Side-chain changes in a minibinder for UPF0122 protein PPSC2_09710

The site on UPF0122 protein PPSC2_09710 is a helical surface where leucines, valines and aromatic rings lie among amides and positive charges. A binder must cover the nonpolar patches while accommodating the polar groups beside them. All structures and binding effects here are computed, not measured, and may be mistaken.

Target sequence: MSQENRLEKTNRINRLFDFYEPLLTEKQQMFLKYYFHDDFSLGEIASEFQISRQAVYEHIKRAEQVLEMYEEKLGLLSKHERRIQDLEELNATLYDAFGKVGKPDKDTLQHVQQIVNRLQEL

Starting binder: MSSSSSSAASEEELEIGLSKLAAAVSAAFADMDDDDDDGPKSRDEKLDLLREAWKELRRALRQ

The 63-residue binder meets the target with two helices. Residues numbered 83 and above are the target's, and lower numbers are the binder's. Each candidate is compared with the parent, the best design so far.

(1) The first candidate carries Arg43→Gln/Leu50→Ile in helix 2, where Arg43 has no steady target contact and Leu50 rests against the target's Phe98. The predicted effect is negative. Ile50 still meets Phe98 and Leu14 gains contact with Leu87, but Val25 and Phe29 both lose Leu109. Isoleucine branches closer to the backbone and may shift the packing, although the two changes cannot be separated.

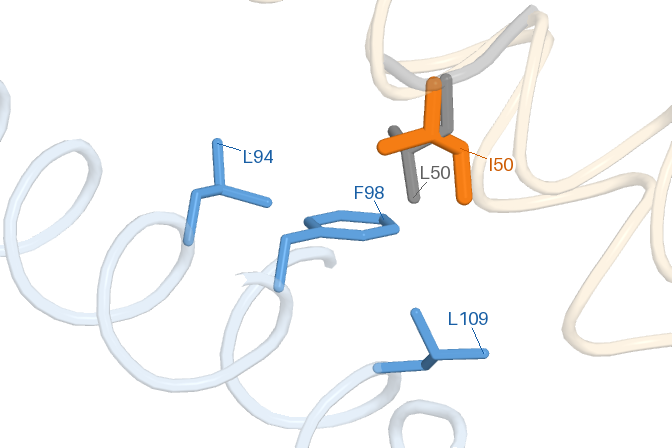
Leu50→Ile near the target's Leu94, Phe98 and Leu109, with the old side chain gray, the new one orange and target residues blue. Throughout, dashed lines are the polar contacts of just the one model drawn; the discussion ignores those that don't recur across predictions.

(2) Leu18→Asn/Asp33→Glu alters two helix 1 residues, one lying against the target's Leu119 and the other forming a salt bridge with Lys106. Here the predicted effect is strongly negative, and no reliable bound arrangement emerges. Glutamate keeps the charge, so the likelier cause is a polar amide placed against a nonpolar partner.

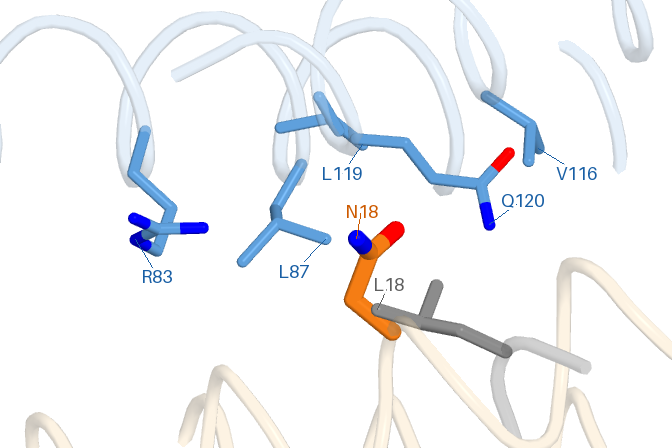
Leu18→Asn with the target's Arg83, Leu87, Val116, Leu119 and Gln120.

(3) In Leu21→Phe/Leu47→Trp, the first leucine contacts the target's Leu90 and Val116, and the second Lys103 and Pro104 in a target loop. A large negative effect is predicted, with the binder's position left uncertain. Either ring could crowd a space that leucine already fills.

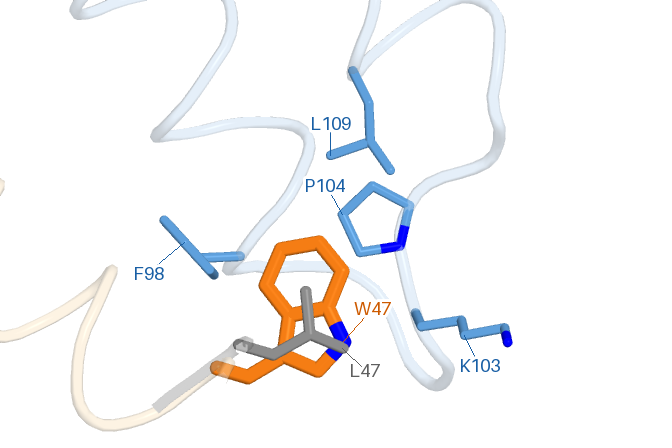
Leu47→Trp beside the target's Phe98, Lys103, Pro104 and Leu109.

(4) Trp54→Val replaces a helix 2 residue that hydrogen-bonds to the target's Asn91 and lies against Asn91, Leu94, Tyr95 and Phe98. The predicted effect is sharply negative. No dependable complex results, probably because valine can neither cover the area of the indole ring nor donate its hydrogen bond.

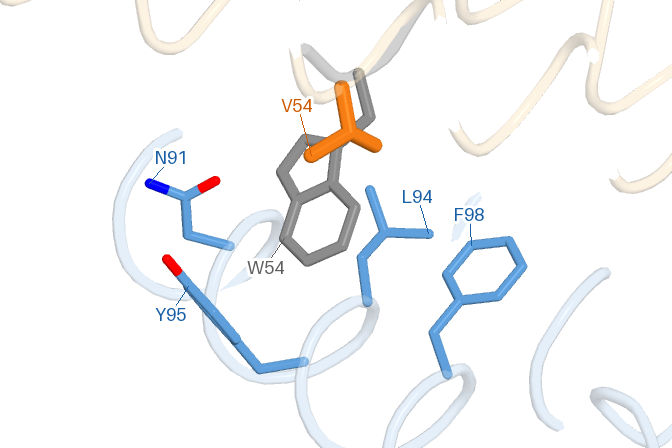
Trp54→Val laid onto the parent's pose, with the target's Asn91, Leu94, Tyr95 and Phe98.

(5) Ala22→Gly removes a helix 1 methyl group that only grazes the target's Val116 and Gln120. The predicted effect is positive, and this candidate becomes the parent. Gly22 lightly touches Gln113 and Val116, Ser19 gains a hydrogen bond to Gln120, and Phe29 loses contact with Gln110. Glycine usually destabilizes a helix, but here it may let the helix settle more comfortably against the target.

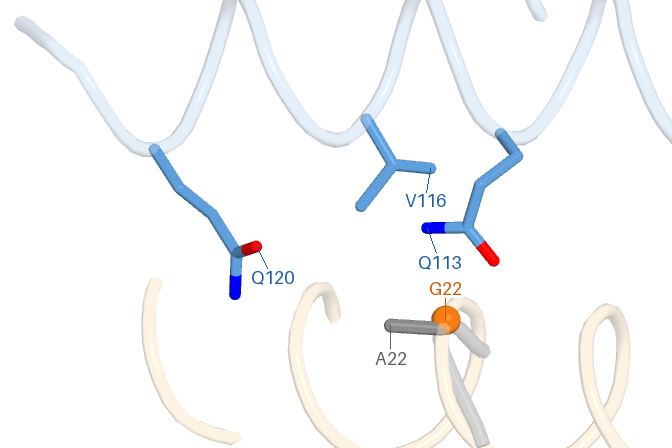
Ala22→Gly facing the target's Gln113, Val116 and Gln120.

(6) Ser7→Pro/Glu52→Ser changes one residue in each helix, neither in steady contact with the target. The predicted effect is negative. The new residues also stay clear, while Phe29 regains Gln110 and Ser19 loses its bond to Gln120. Both replacements tend to support helices less well, which may explain an effect from outside the interface.

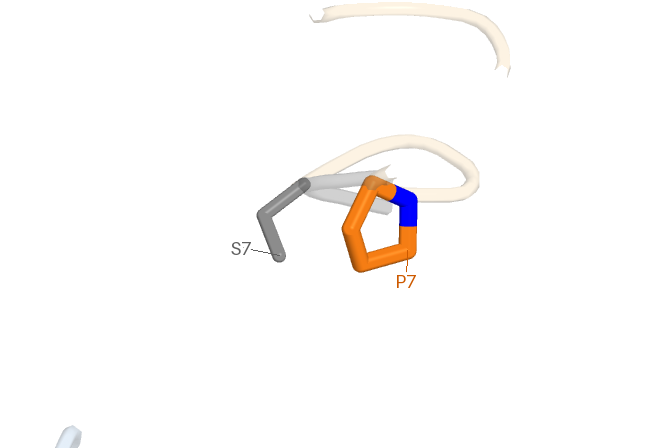
Ser7→Pro, with no target residue close enough to be drawn.

(7) Leu21→Phe/Asp44→Ser involves the leucine against the target's Leu90 and Val116 and the aspartate paired with Lys103. The prediction is for a strongly negative effect, without a trustworthy placement of the binder. Phe21 is shared with candidate 3, which suggests that the ring fits poorly, though the removal of a salt bridge could also contribute.

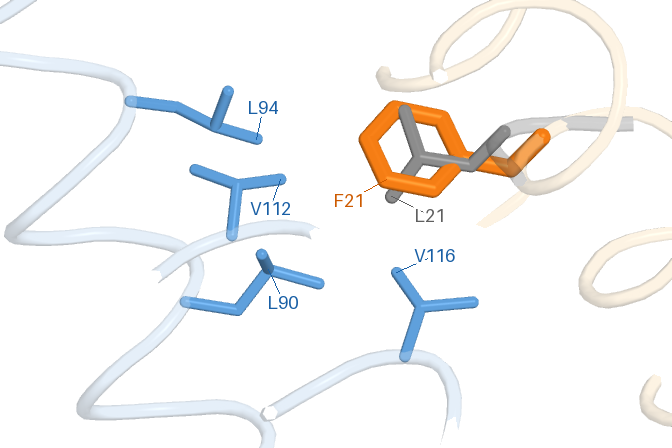
Leu21→Phe among the target's Leu90, Leu94, Val112 and Val116.

(8) Leu18→Tyr/Leu50→Phe puts aromatic rings in place of the leucines touching the target's Leu119 and Phe98, respectively. The predicted effect is negative by a wide margin, and the binding mode is unresolved. Excess bulk at either position is plausible.

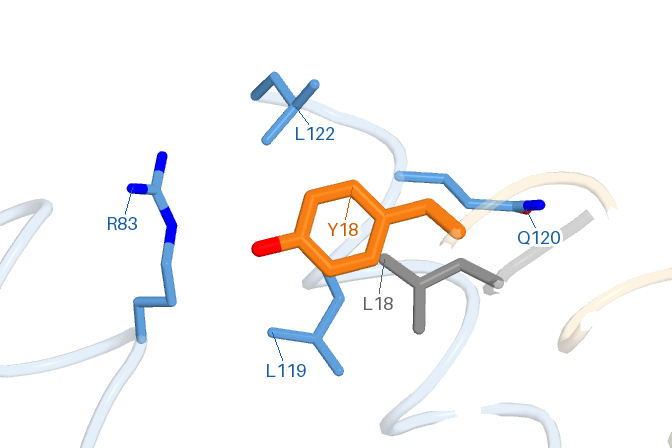
Leu18→Tyr near the target's Arg83, Leu119, Gln120 and Leu122.

(9) Met1→Leu/Leu47→Phe changes the first residue, which has no steady target contact, and the leucine against Lys103 and Pro104. The predicted effect is neutral, so the parent stays. Phe47 keeps both loop contacts, while Leu21 adds Leu94 and Phe29 adds Gln110. The loop apparently has room for a phenyl ring but does not reward it.

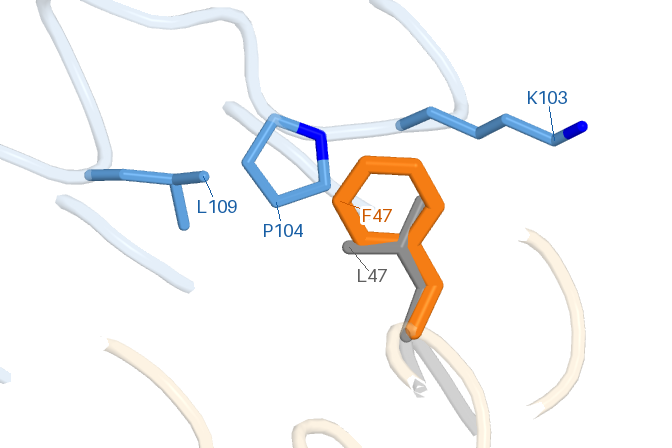
Leu47→Phe beside the target's Lys103, Pro104 and Leu109.

(10) Leu14→Tyr/Glu15→Arg changes neighbors in helix 1, where Leu14 touches the target's Arg83 and Glu15 has no steady partner. A positive effect is predicted, and both changes join Gly22 in the new parent. Tyr14 spans Arg83 and Leu87, Arg15 hydrogen-bonds to the backbone of Leu119, Gln120 and Leu122, and Leu18 gains Val116. Arginine suits the carbonyl oxygens exposed at the end of a helix. These gains seem to outweigh its proximity to the like-charged Arg83 and the loss of the Ser19–Gln120 bond, but neither change can be credited alone.

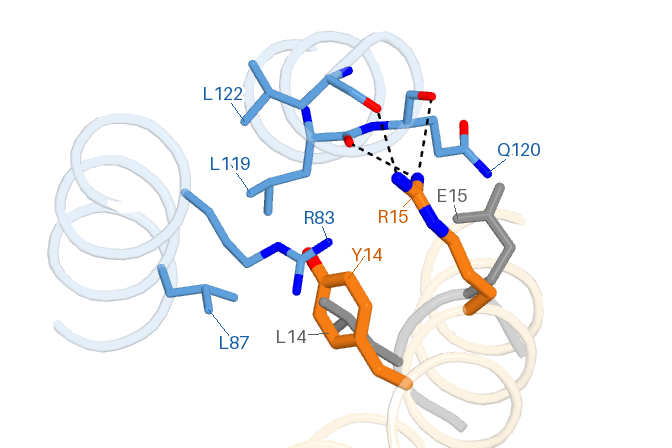
Leu14→Tyr/Glu15→Arg with the target's Arg83, Leu87, Leu119, Gln120 and Leu122.

(11) Arg51→Met replaces a charged helix 2 side chain that lies against the target's Phe98. The predicted effect is negative. Met51 keeps that contact, so the contacts alone do not explain the decline. A positive charge may be useful near the aromatic ring or in this part of the binder's surface.

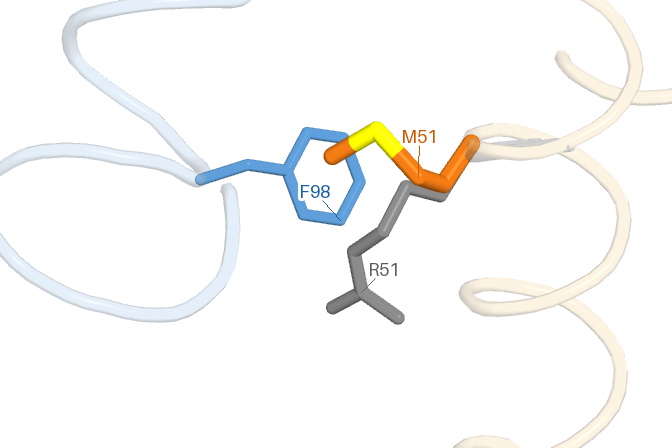
Arg51→Met next to the target's Phe98.

(12) Leu18→Gly removes a side chain that now contacts the target's Val116, Leu119 and Gln120. This single change has a large negative predicted effect and leaves no credible complex. It probably opens a gap in the nonpolar interface and may also loosen the helix.

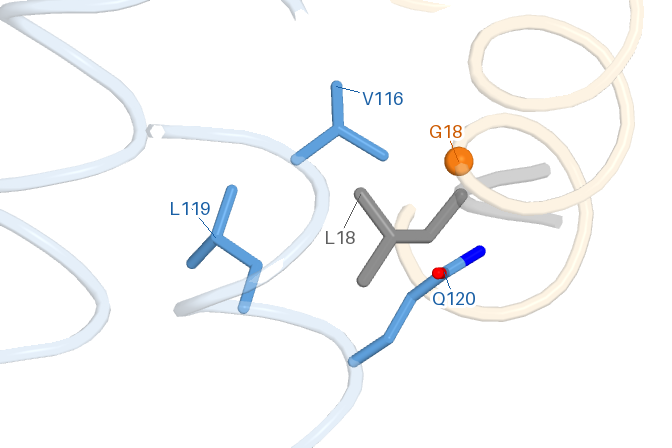
Leu18→Gly opposite the target's Val116, Leu119 and Gln120.

(13) Arg58→Leu changes a helix 2 residue that just brushes the target's Asn91. The predicted effect is negligible, and the change is not kept. Leu58 touches Asn91 just as lightly, suggesting that this position is peripheral.

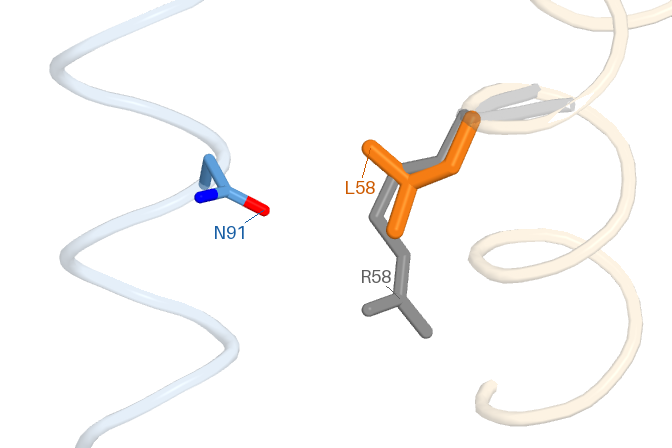
Arg58→Leu near the target's Asn91.

(14) Arg51→Lys substitutes another basic residue for the arginine against the target's Phe98. A neutral effect is predicted, and the parent keeps arginine. Lys51 maintains the contact. Together with the methionine result, this points to positive charge mattering more than the particular group that carries it.

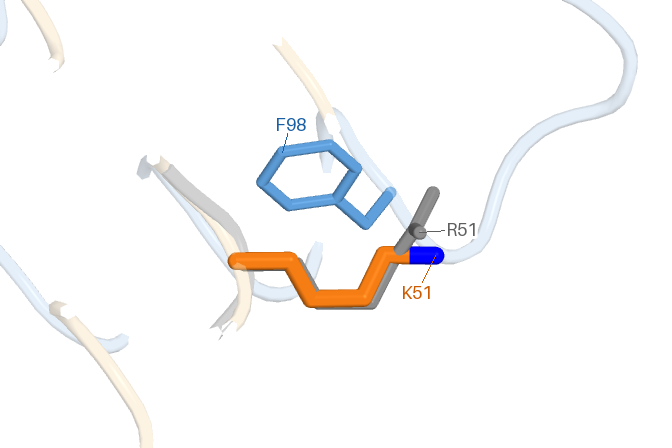
Arg51→Lys next to the target's Phe98.

(15) Tyr14→Asp/Phe29→Tyr alters two helix 1 rings, the first on the target's Arg83 and Leu87 and the second on Lys106, Leu109 and Gln110. For this pair the predicted effect is negative. Tyr29 keeps the same partners, but Asp14 only grazes Arg83. Glu11 loses its salt bridge to Arg83, and Arg15 moves away from Arg83 and loses its bond to the Leu119 backbone. The losses cluster around position 14, making aspartate the likelier cause despite its complementary charge.

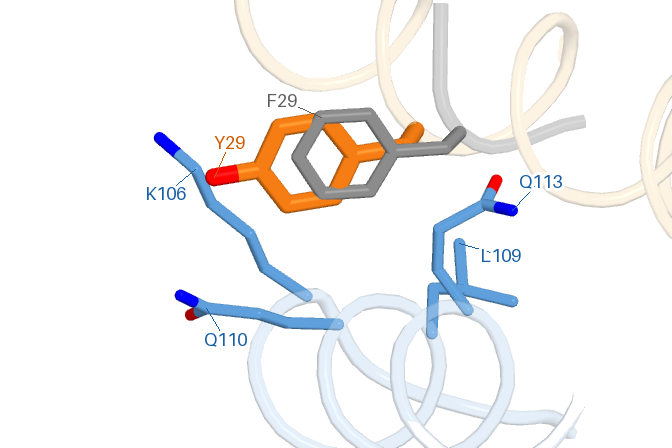
Phe29→Tyr with the target's Lys106, Leu109, Gln110 and Gln113.

(16) Asp48→Arg/Arg51→Lys reverses a helix 2 charge that has no steady target partner and again replaces the arginine on Phe98. The predicted effect is neutral, leaving the parent in place. Arg48 finds no steady partner either, and Lys51 still meets Phe98. Since lysine alone is neutral, the charge at position 48 appears to matter little.

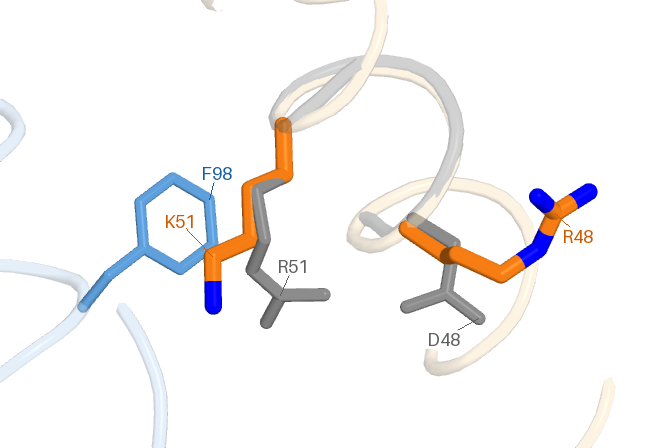
Asp48→Arg/Arg51→Lys with the target's Phe98.

The best design overall is candidate 10, which differs from the start by Leu14→Tyr/Glu15→Arg/Ala22→Gly. Its predicted advantage over the start is large, and its interface is modelled with confidence.

Final binder: MSSSSSSAASEEEYRIGLSKLGAAVSAAFADMDDDDDDGPKSRDEKLDLLREAWKELRRALRQ

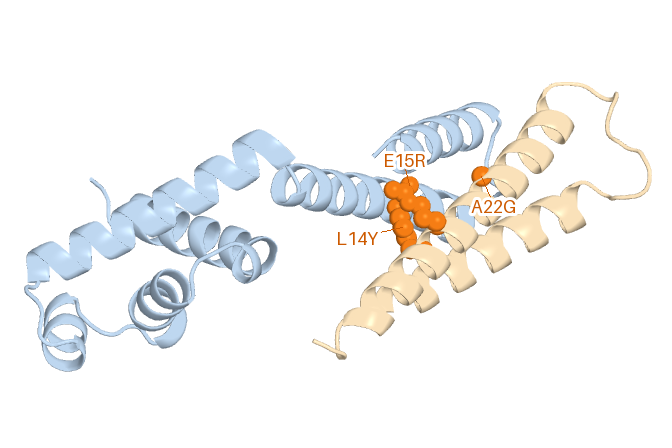
The final complex, with the target pale blue, the binder pale orange and side chains that differ from the start shown as orange spheres.

The predictions favor a close-fitting nonpolar core. The clearest requirements are the binder's Trp54, a broad ring with a hydrogen-bond donor against the target's Asn91, Leu94, Tyr95 and Phe98, and Leu18, against Val116, Leu119 and Gln120. Leucine also appears preferable at 21 and 50, though only paired changes support this, while 47 accepts leucine or phenylalanine. Val25, Phe29 and Met32 cover the area around the target's Leu109.

Around this core, the predictions favor glycine at 22, a positive side chain at 51, and Tyr14 together with Arg15 to reach the target's Leu87 and C-terminal backbone. The binder's Glu11, Asp33 and Asp44 pair with Arg83, Lys106 and Lys103, although their individual value is untested. The changes most clearly to avoid are shrinking Leu18 or Trp54 and replacing Arg51 with methionine. Paired changes also argue against asparagine or tyrosine at 18, phenylalanine at 21 and aspartate at 14.